# Nanobody variants against a Spirochaetales SCP2 domain-containing protein

Target, an SCP2 domain-containing protein from Spirochaetales: MDEKLMYLGKSWRDEGLKLLQSEIDPQKMHNVTTSMVDIYEHGPEGKEFFLFLKCEDGKVVTFETGEVPAPEAEFIIRGPYSVFASITRGELSSTRALMTGKLRLKGNMAKAVRLAPLADRVNKVLSMIPTDYREV

Starting nanobody (VHH), numbered sequentially along the chain: DVQLVESGGGLVQAGGSLRLSCAASGFTFSDFPMYWGRQAPGKGREWVSEIPPDGSRTYYASSVKGRFTISRDNAKNTLYLQMNNLKPEDTALYYCVKLATYDDMLGFVWGQGTQVTVSS

Structure prediction before any mutation:
């Protein structure tokens, strides 16, 4: 398996949606209905990127990536591209990134605390994709 | 009231092993990520390990990775830390830690700690 998909690219997004819908048990997502968008600062070529996720009753119904501007979402998380890549790879938890100020959150904090472990579950599934993170 | 009671510390020879336990009460244990932290003499508090509610992905400080294993038993409201190949620099007061919110801000609740002393 020598071929890698570009992080946040179209093929990566298509594979990610497939995996999220097949690998995530809605009950293990606490049947949550929410939306979130990650804004990746300082990405390749100095660009900002987004990753948008929407769940209805714990099921992933929308998964989009691209260059900004991003969709509106209940939670907006902003930080460096490299930090988000580390979270997807399992090198850093979402909760620690928020607590150490590496990511900034807009949204209800009490609900966000409950959702952070679910975000780590999403990232674990996405880490199954052979990925070129484009970090030099 | 949230209570976190650590146990299992003690004196151990370098290269040895210990298993720490944390009995949790006063909250729905299975809903929260849990942490181990430590504080060596004269040092600040240090994060050691983290485990999400369902145990799906564990995290470790680089100084302990490969030697320590975090686990949880949600039916018993208990958090564990298996510590292998202990080194003198692992000597510290070890804390069970829970994520909390205070007036819309993130914070942590820390237990009383259990002392681990590793002799050279």

Every structure and binding outcome here comes from computation rather than from experiment.

## Y35H/L99Y

Note on Y35H/L99Y: predicted binding goes down, so the starting design remains the template. Binder Y35 in CDR1 only grazes target T95, while L99 in CDR3 rests against target T95, M99 and V113. The variant has no reliable pose. A larger, more polar tyrosine may fit this mostly nonpolar patch poorly, but the two edits cannot be judged separately.

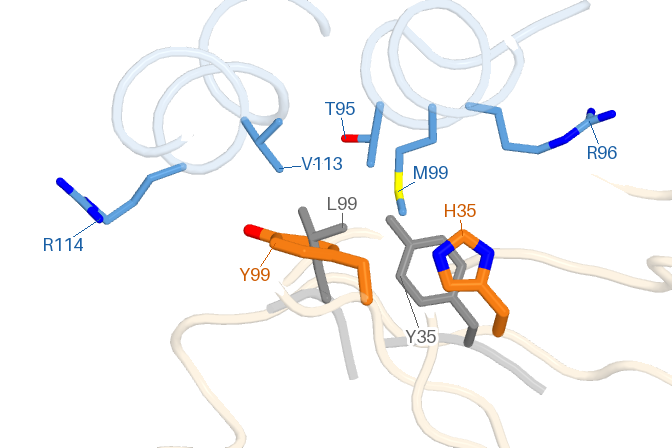
Y35H/L99Y near target T95, M99 and V113, with old side chains gray, new ones orange and target residues blue. Here and below, any dashes link polar atoms that lie close in one sampled model; the text follows the consensus of the predictions, so the two can differ.

## Y35A

With Y35A in place, predicted binding falls sharply. Alanine removes the binder's aromatic ring beside target T95, and the complex cannot be modelled with confidence. So light a contact does not explain so large a loss; the ring may help support the binder's own surface.

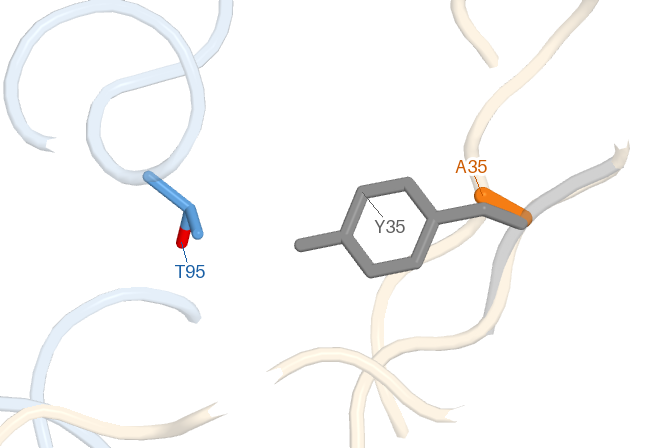
Y35A beside target T95, laid onto the template's pose.

## T101S

Within the binder, T101S greatly increases predicted affinity for the target. This CDR3 residue loses a methyl group, and its contact moves from target V113 to M109. Elsewhere, binder P33 meets target A116, binder Y35 hydrogen-bonds to target T95, and binder D54 forms a salt bridge with target K124. Gains this widespread suggest that the smaller side chain lets the whole nanobody settle differently. The variant becomes the template.

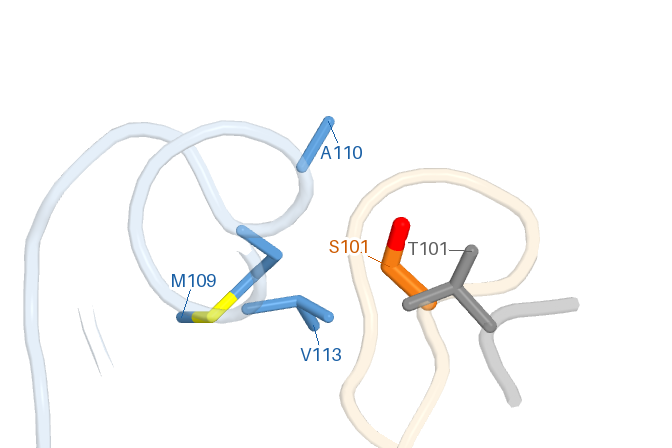
T101S with target M109, A110 and V113.

## D104V

With D104V in place, the binder is predicted to fall far short of the template. D104 in CDR3 lies against target M109 and hydrogen-bonds to its backbone. A valine side chain cannot make that bond, and no dependable pose emerges. The loop probably benefits from a polar anchor here, even beside a hydrophobic residue.

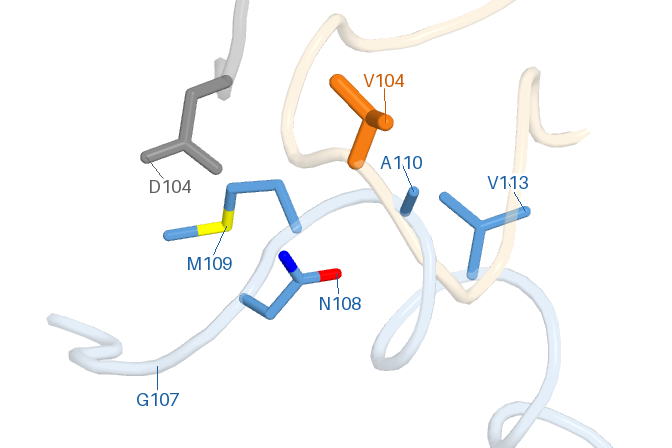
D104V on the template's pose, near target N108, M109 and A110.

## R57Y/Y59T

Modelled binding to the target, given R57Y/Y59T, drops steeply. In the template's CDR2, R57 hydrogen-bonds to target S127 and the backbone of I87 and T88, and leans on N123 and K124. Binder Y59 covers the target loop from G90 to S93. The variant cannot be placed reliably. Losing arginine's hydrogen-bond donors, tyrosine's broad ring, or both could be responsible.

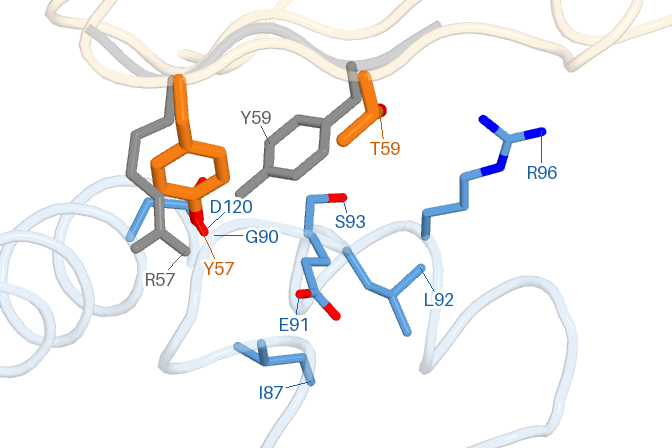
R57Y/Y59T with target I87, G90 through S93, and D120.

## L106K

Note on L106K: computed binding goes down by a wide margin. L106 in the binder's CDR3 nestles against target M99 and M109, whereas the lysine variant finds no convincing pose. The likely cost is that a charged amine must give up water among methionines that offer it no countercharge.

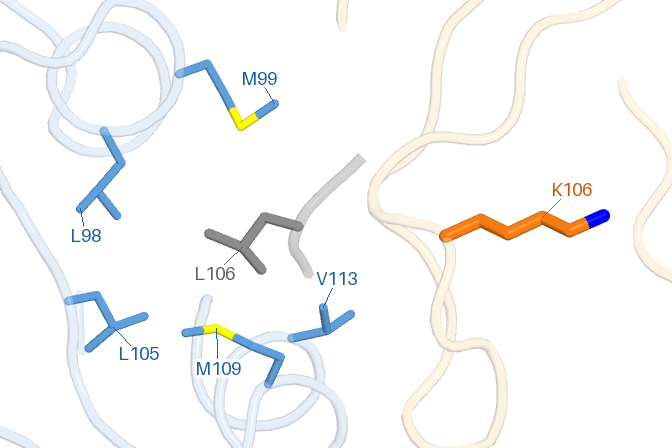
L106K on the template's pose, among target L98, M99, M109 and V113.

## D31L/S101R

With D31L/S101R in place, predicted binding falls heavily. Binder D31 in CDR1 touches and hydrogen-bonds to target H30, and binder S101 sits against target M109. The variant's placement is uncertain. Leucine cannot keep the side-chain hydrogen bond, and arginine may be too bulky where serine outperforms threonine, but neither edit is tested alone.

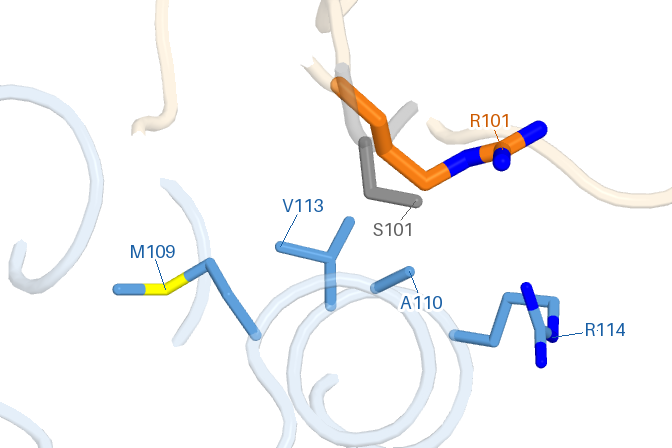
The S101R edit near target M109, V113 and R114.

## D31S/P33Q

Within the binder, D31S/P33Q increases predicted affinity, and both CDR1 edits join T101S in the template. Binder S31 keeps the contact and hydrogen bond with target H30 and adds a backbone hydrogen bond to it. Binder Q33 touches target A116, as proline does.

Two interactions disappear: the salt bridge from binder D54 to target K124 and the hydrogen bond from binder R57 to target S127. A better CDR1 fit may outweigh these losses, though each edit's share is unknown.

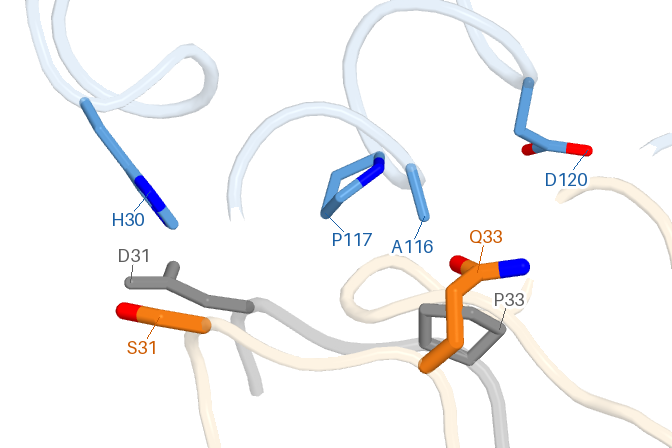
D31S/P33Q with target H30, A116 and P117.

## Y35R

With Y35R in place, the binder is expected to underperform the template badly. Binder Y35 now both touches and hydrogen-bonds to target T95; with arginine, no trustworthy pose results. A flexible, charged chain is probably a poor substitute for the ring, and nearby target R96 may repel it.

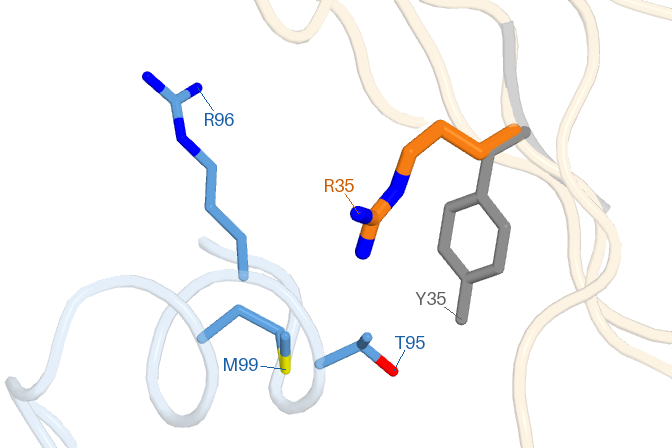
Y35R on the template's pose, near target T95, R96 and M99.

## S31K/L99Y

Predicted binding, given S31K/L99Y, drops far below that of the template. The edits replace binder S31, which hydrogen-bonds to target H30, and binder L99, which contacts target T95 and V113. The new contacts cannot be assigned with confidence. Both variants containing L99Y lose ground, which is consistent with crowding at that position, but each carries a second edit that could be at fault.

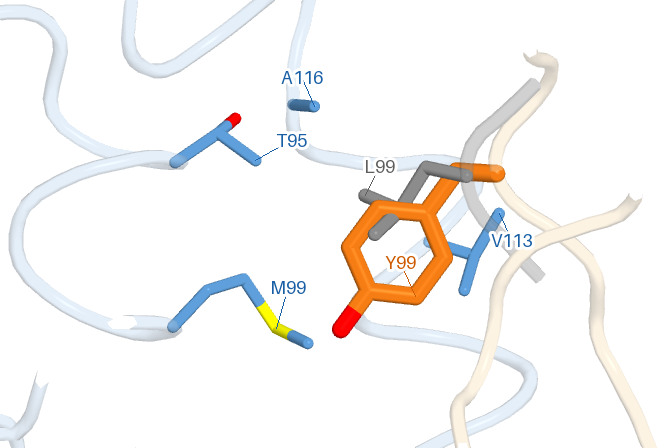
The L99Y edit on the template's pose, near target T95, M99 and V113.

## S101K

Note on S101K: predicted binding goes down sharply. The binder's small serine against target M109 becomes a long, charged side chain, and the pose is no longer well defined. Together with the gain from T101S and the loss in the variant containing S101R, this suggests that the position has little spare room.

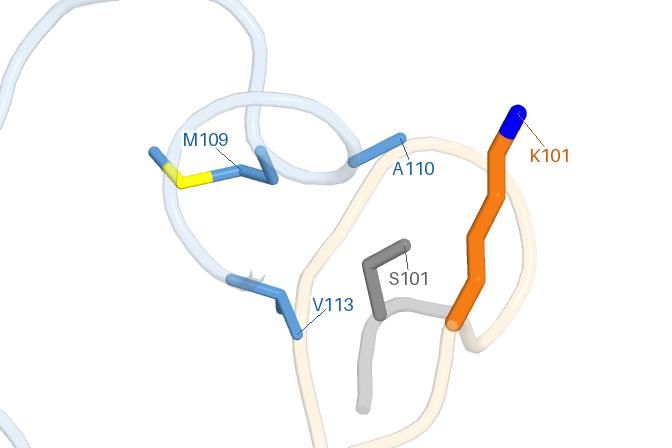
S101K on the template's pose, beside target M109, A110 and V113.

## R57D

With R57D in place, modelled binding falls a long way. In the template, binder R57 hydrogen-bonds to the backbone of target I87, T88 and N123 and lies along N123 and K124. The aspartate variant has no reliable pose. Backbone carbonyls need hydrogen-bond donors, and a short, negative side chain presumably offers neither the reach nor the chemistry.

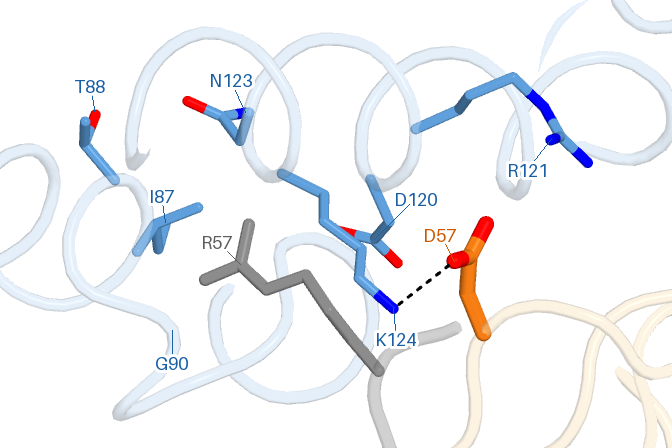
R57D with target I87, T88, D120, N123 and K124.

## Y35F

Within the binder, Y35F increases computed affinity and is carried forward. Removing the hydroxyl ends this residue's hydrogen bond to target T95, but the ring stays in contact. Binder Q33 now hydrogen-bonds to that threonine, while binder F108 loses touch with it.

Set against the losses with alanine, arginine and the histidine-containing pair, this suggests that the nonpolar six-membered ring is what matters. The hydroxyl appears dispensable, at least with Q33 available to take over its role.

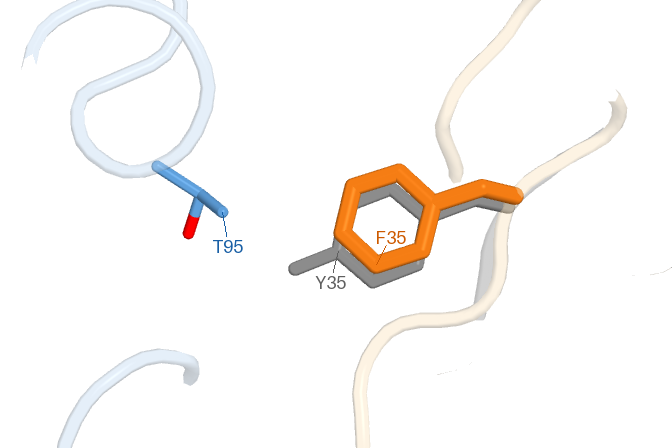
Y35F beside target T95.

## Y59S

With Y59S in place, the binder is predicted to trail the template by a large margin. Binder Y59 spreads over target G90, L92 and S93 and hydrogen-bonds to target D120. The serine variant cannot be positioned confidently. It retains a hydroxyl, but is probably too short either to cover the loop or to reach the aspartate.

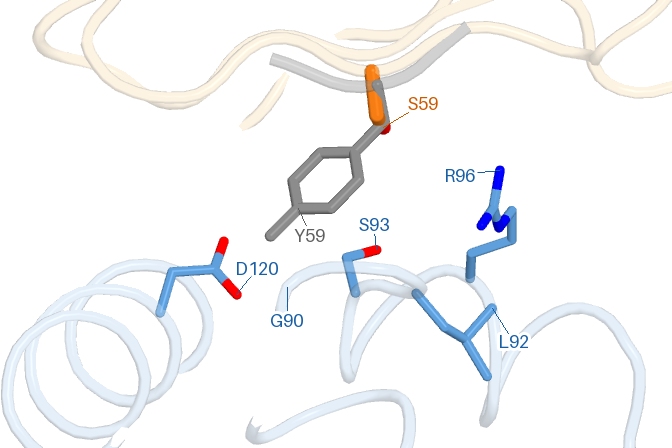
Y59S with target G90, L92, S93 and D120.

## F32V

Computed binding to the target, given F32V, drops. Binder F32 in CDR1 rests on target V113, whereas valine makes no lasting target contact. The hydrogen bond from binder Q33 to target T95 also goes, although binder R57 regains its bond to target S127. Hydrophobic character seems insufficient here without the ring's reach.

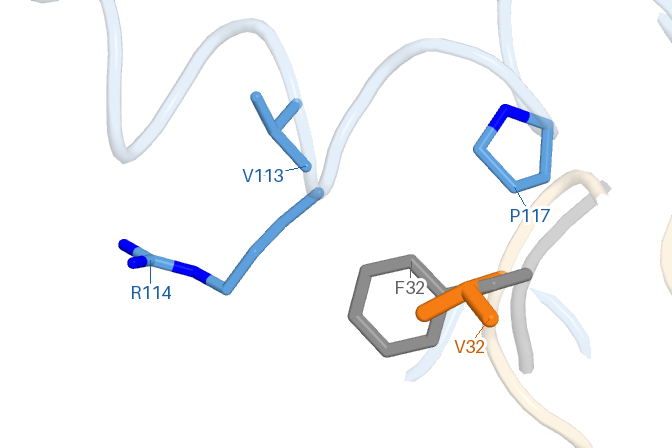
F32V near target V113, R114 and P117.

## S31L/D104M

Note on S31L/D104M: predicted binding goes down steeply. In the current template, binder S31 only brushes target H30 and P117, and binder D104 is just in touch with target M109. These faint contacts do not explain why the variant lacks a dependable pose. Both edits turn polar residues hydrophobic, echoing D104V and the variant containing D31L, so one or both sites may prefer polarity.

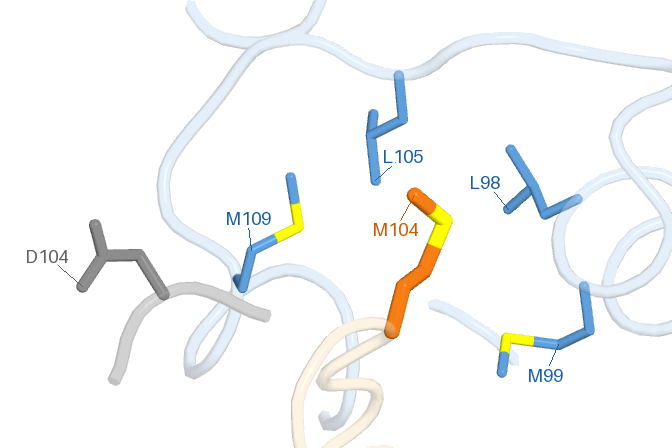
The D104M edit on the template's pose, near target L98, M99, L105 and M109.

## F32Y

With F32Y in place, predicted binding stays about level, and the template keeps F32. Tyrosine lies against target V113 just as phenylalanine does. Read alongside F32V, this suggests that the binder needs the ring's size here and gains little from an added hydroxyl.

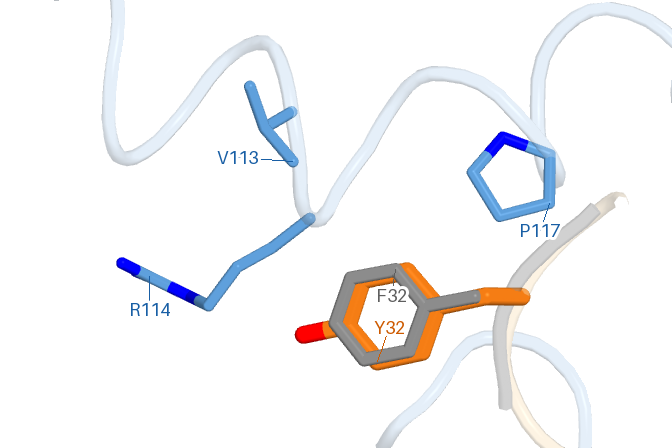
F32Y near target V113, R114 and P117.

## S56E

Within the binder, S56E increases predicted affinity and enters the template. Serine at this CDR2 position simply touches target K124, while glutamate forms a salt bridge with it. Pairing an existing contact with a complementary charge plausibly accounts for the gain.

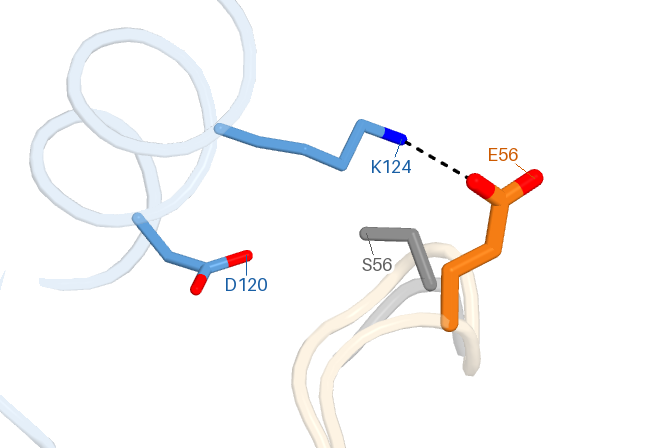
S56E with target D120 and K124.

## The combined edits: D31S/P33Q/Y35F/S56E/T101S

This last template is the best design overall, with a confidently modelled interface and far better predicted binding than the start.

Final sequence: DVQLVESGGGLVQAGGSLRLSCAASGFTFSSFQMFWGRQAPGKGREWVSEIPPDGERTYYASSVKGRFTISRDNAKNTLYLQMNNLKPEDTALYYCVKLASYDDMLGFVWGQGTQVTVSS

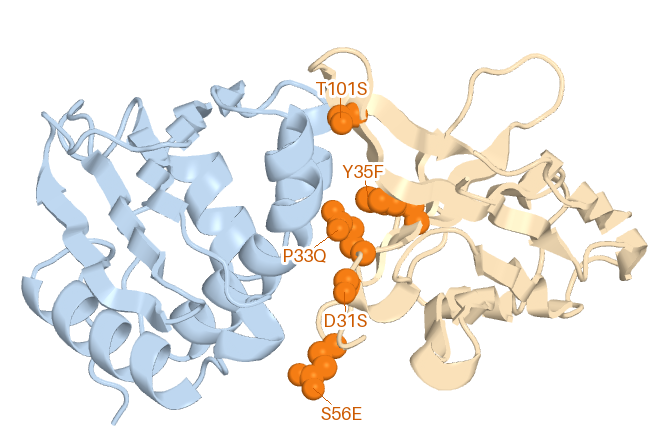
The whole final complex, with the target pale blue, the binder pale orange and side chains that differ from the start as orange spheres.

## What the predictions favor against this target

On the target's nonpolar patch of M99, M109 and V113, the predictions favor hydrophobic binder residues: L99, L106 and F108 in CDR3, and an aromatic ring at CDR1 position 32. Beside them, the binder does best with a small serine at 101 and with D104, which can hydrogen-bond to the target backbone.

At target T95, the preferred arrangement is a phenylalanine at binder position 35, with Q33 supplying the hydrogen bond. Binder S31 and Q33 are supported only as a pair.

CDR2 carries the more polar side of the interface. Binder R57 provides a long hydrogen-bond donor for the backbone of target I87 and T88 and, in the final model, a salt bridge to target D120. Binder Y59 provides a broad ring over target G90 through S93, and the acidic binder residues D54 and E56 pair with target K124.

In the binder, the predictions disfavor lysine at 101 or 106, short replacements at 32, 57 or 59, loss of the ring at 35, and hydrophobic replacements at 104. Tyrosine at 99 and leucine or lysine at 31 are also suspect, although they appear only in combination with other edits.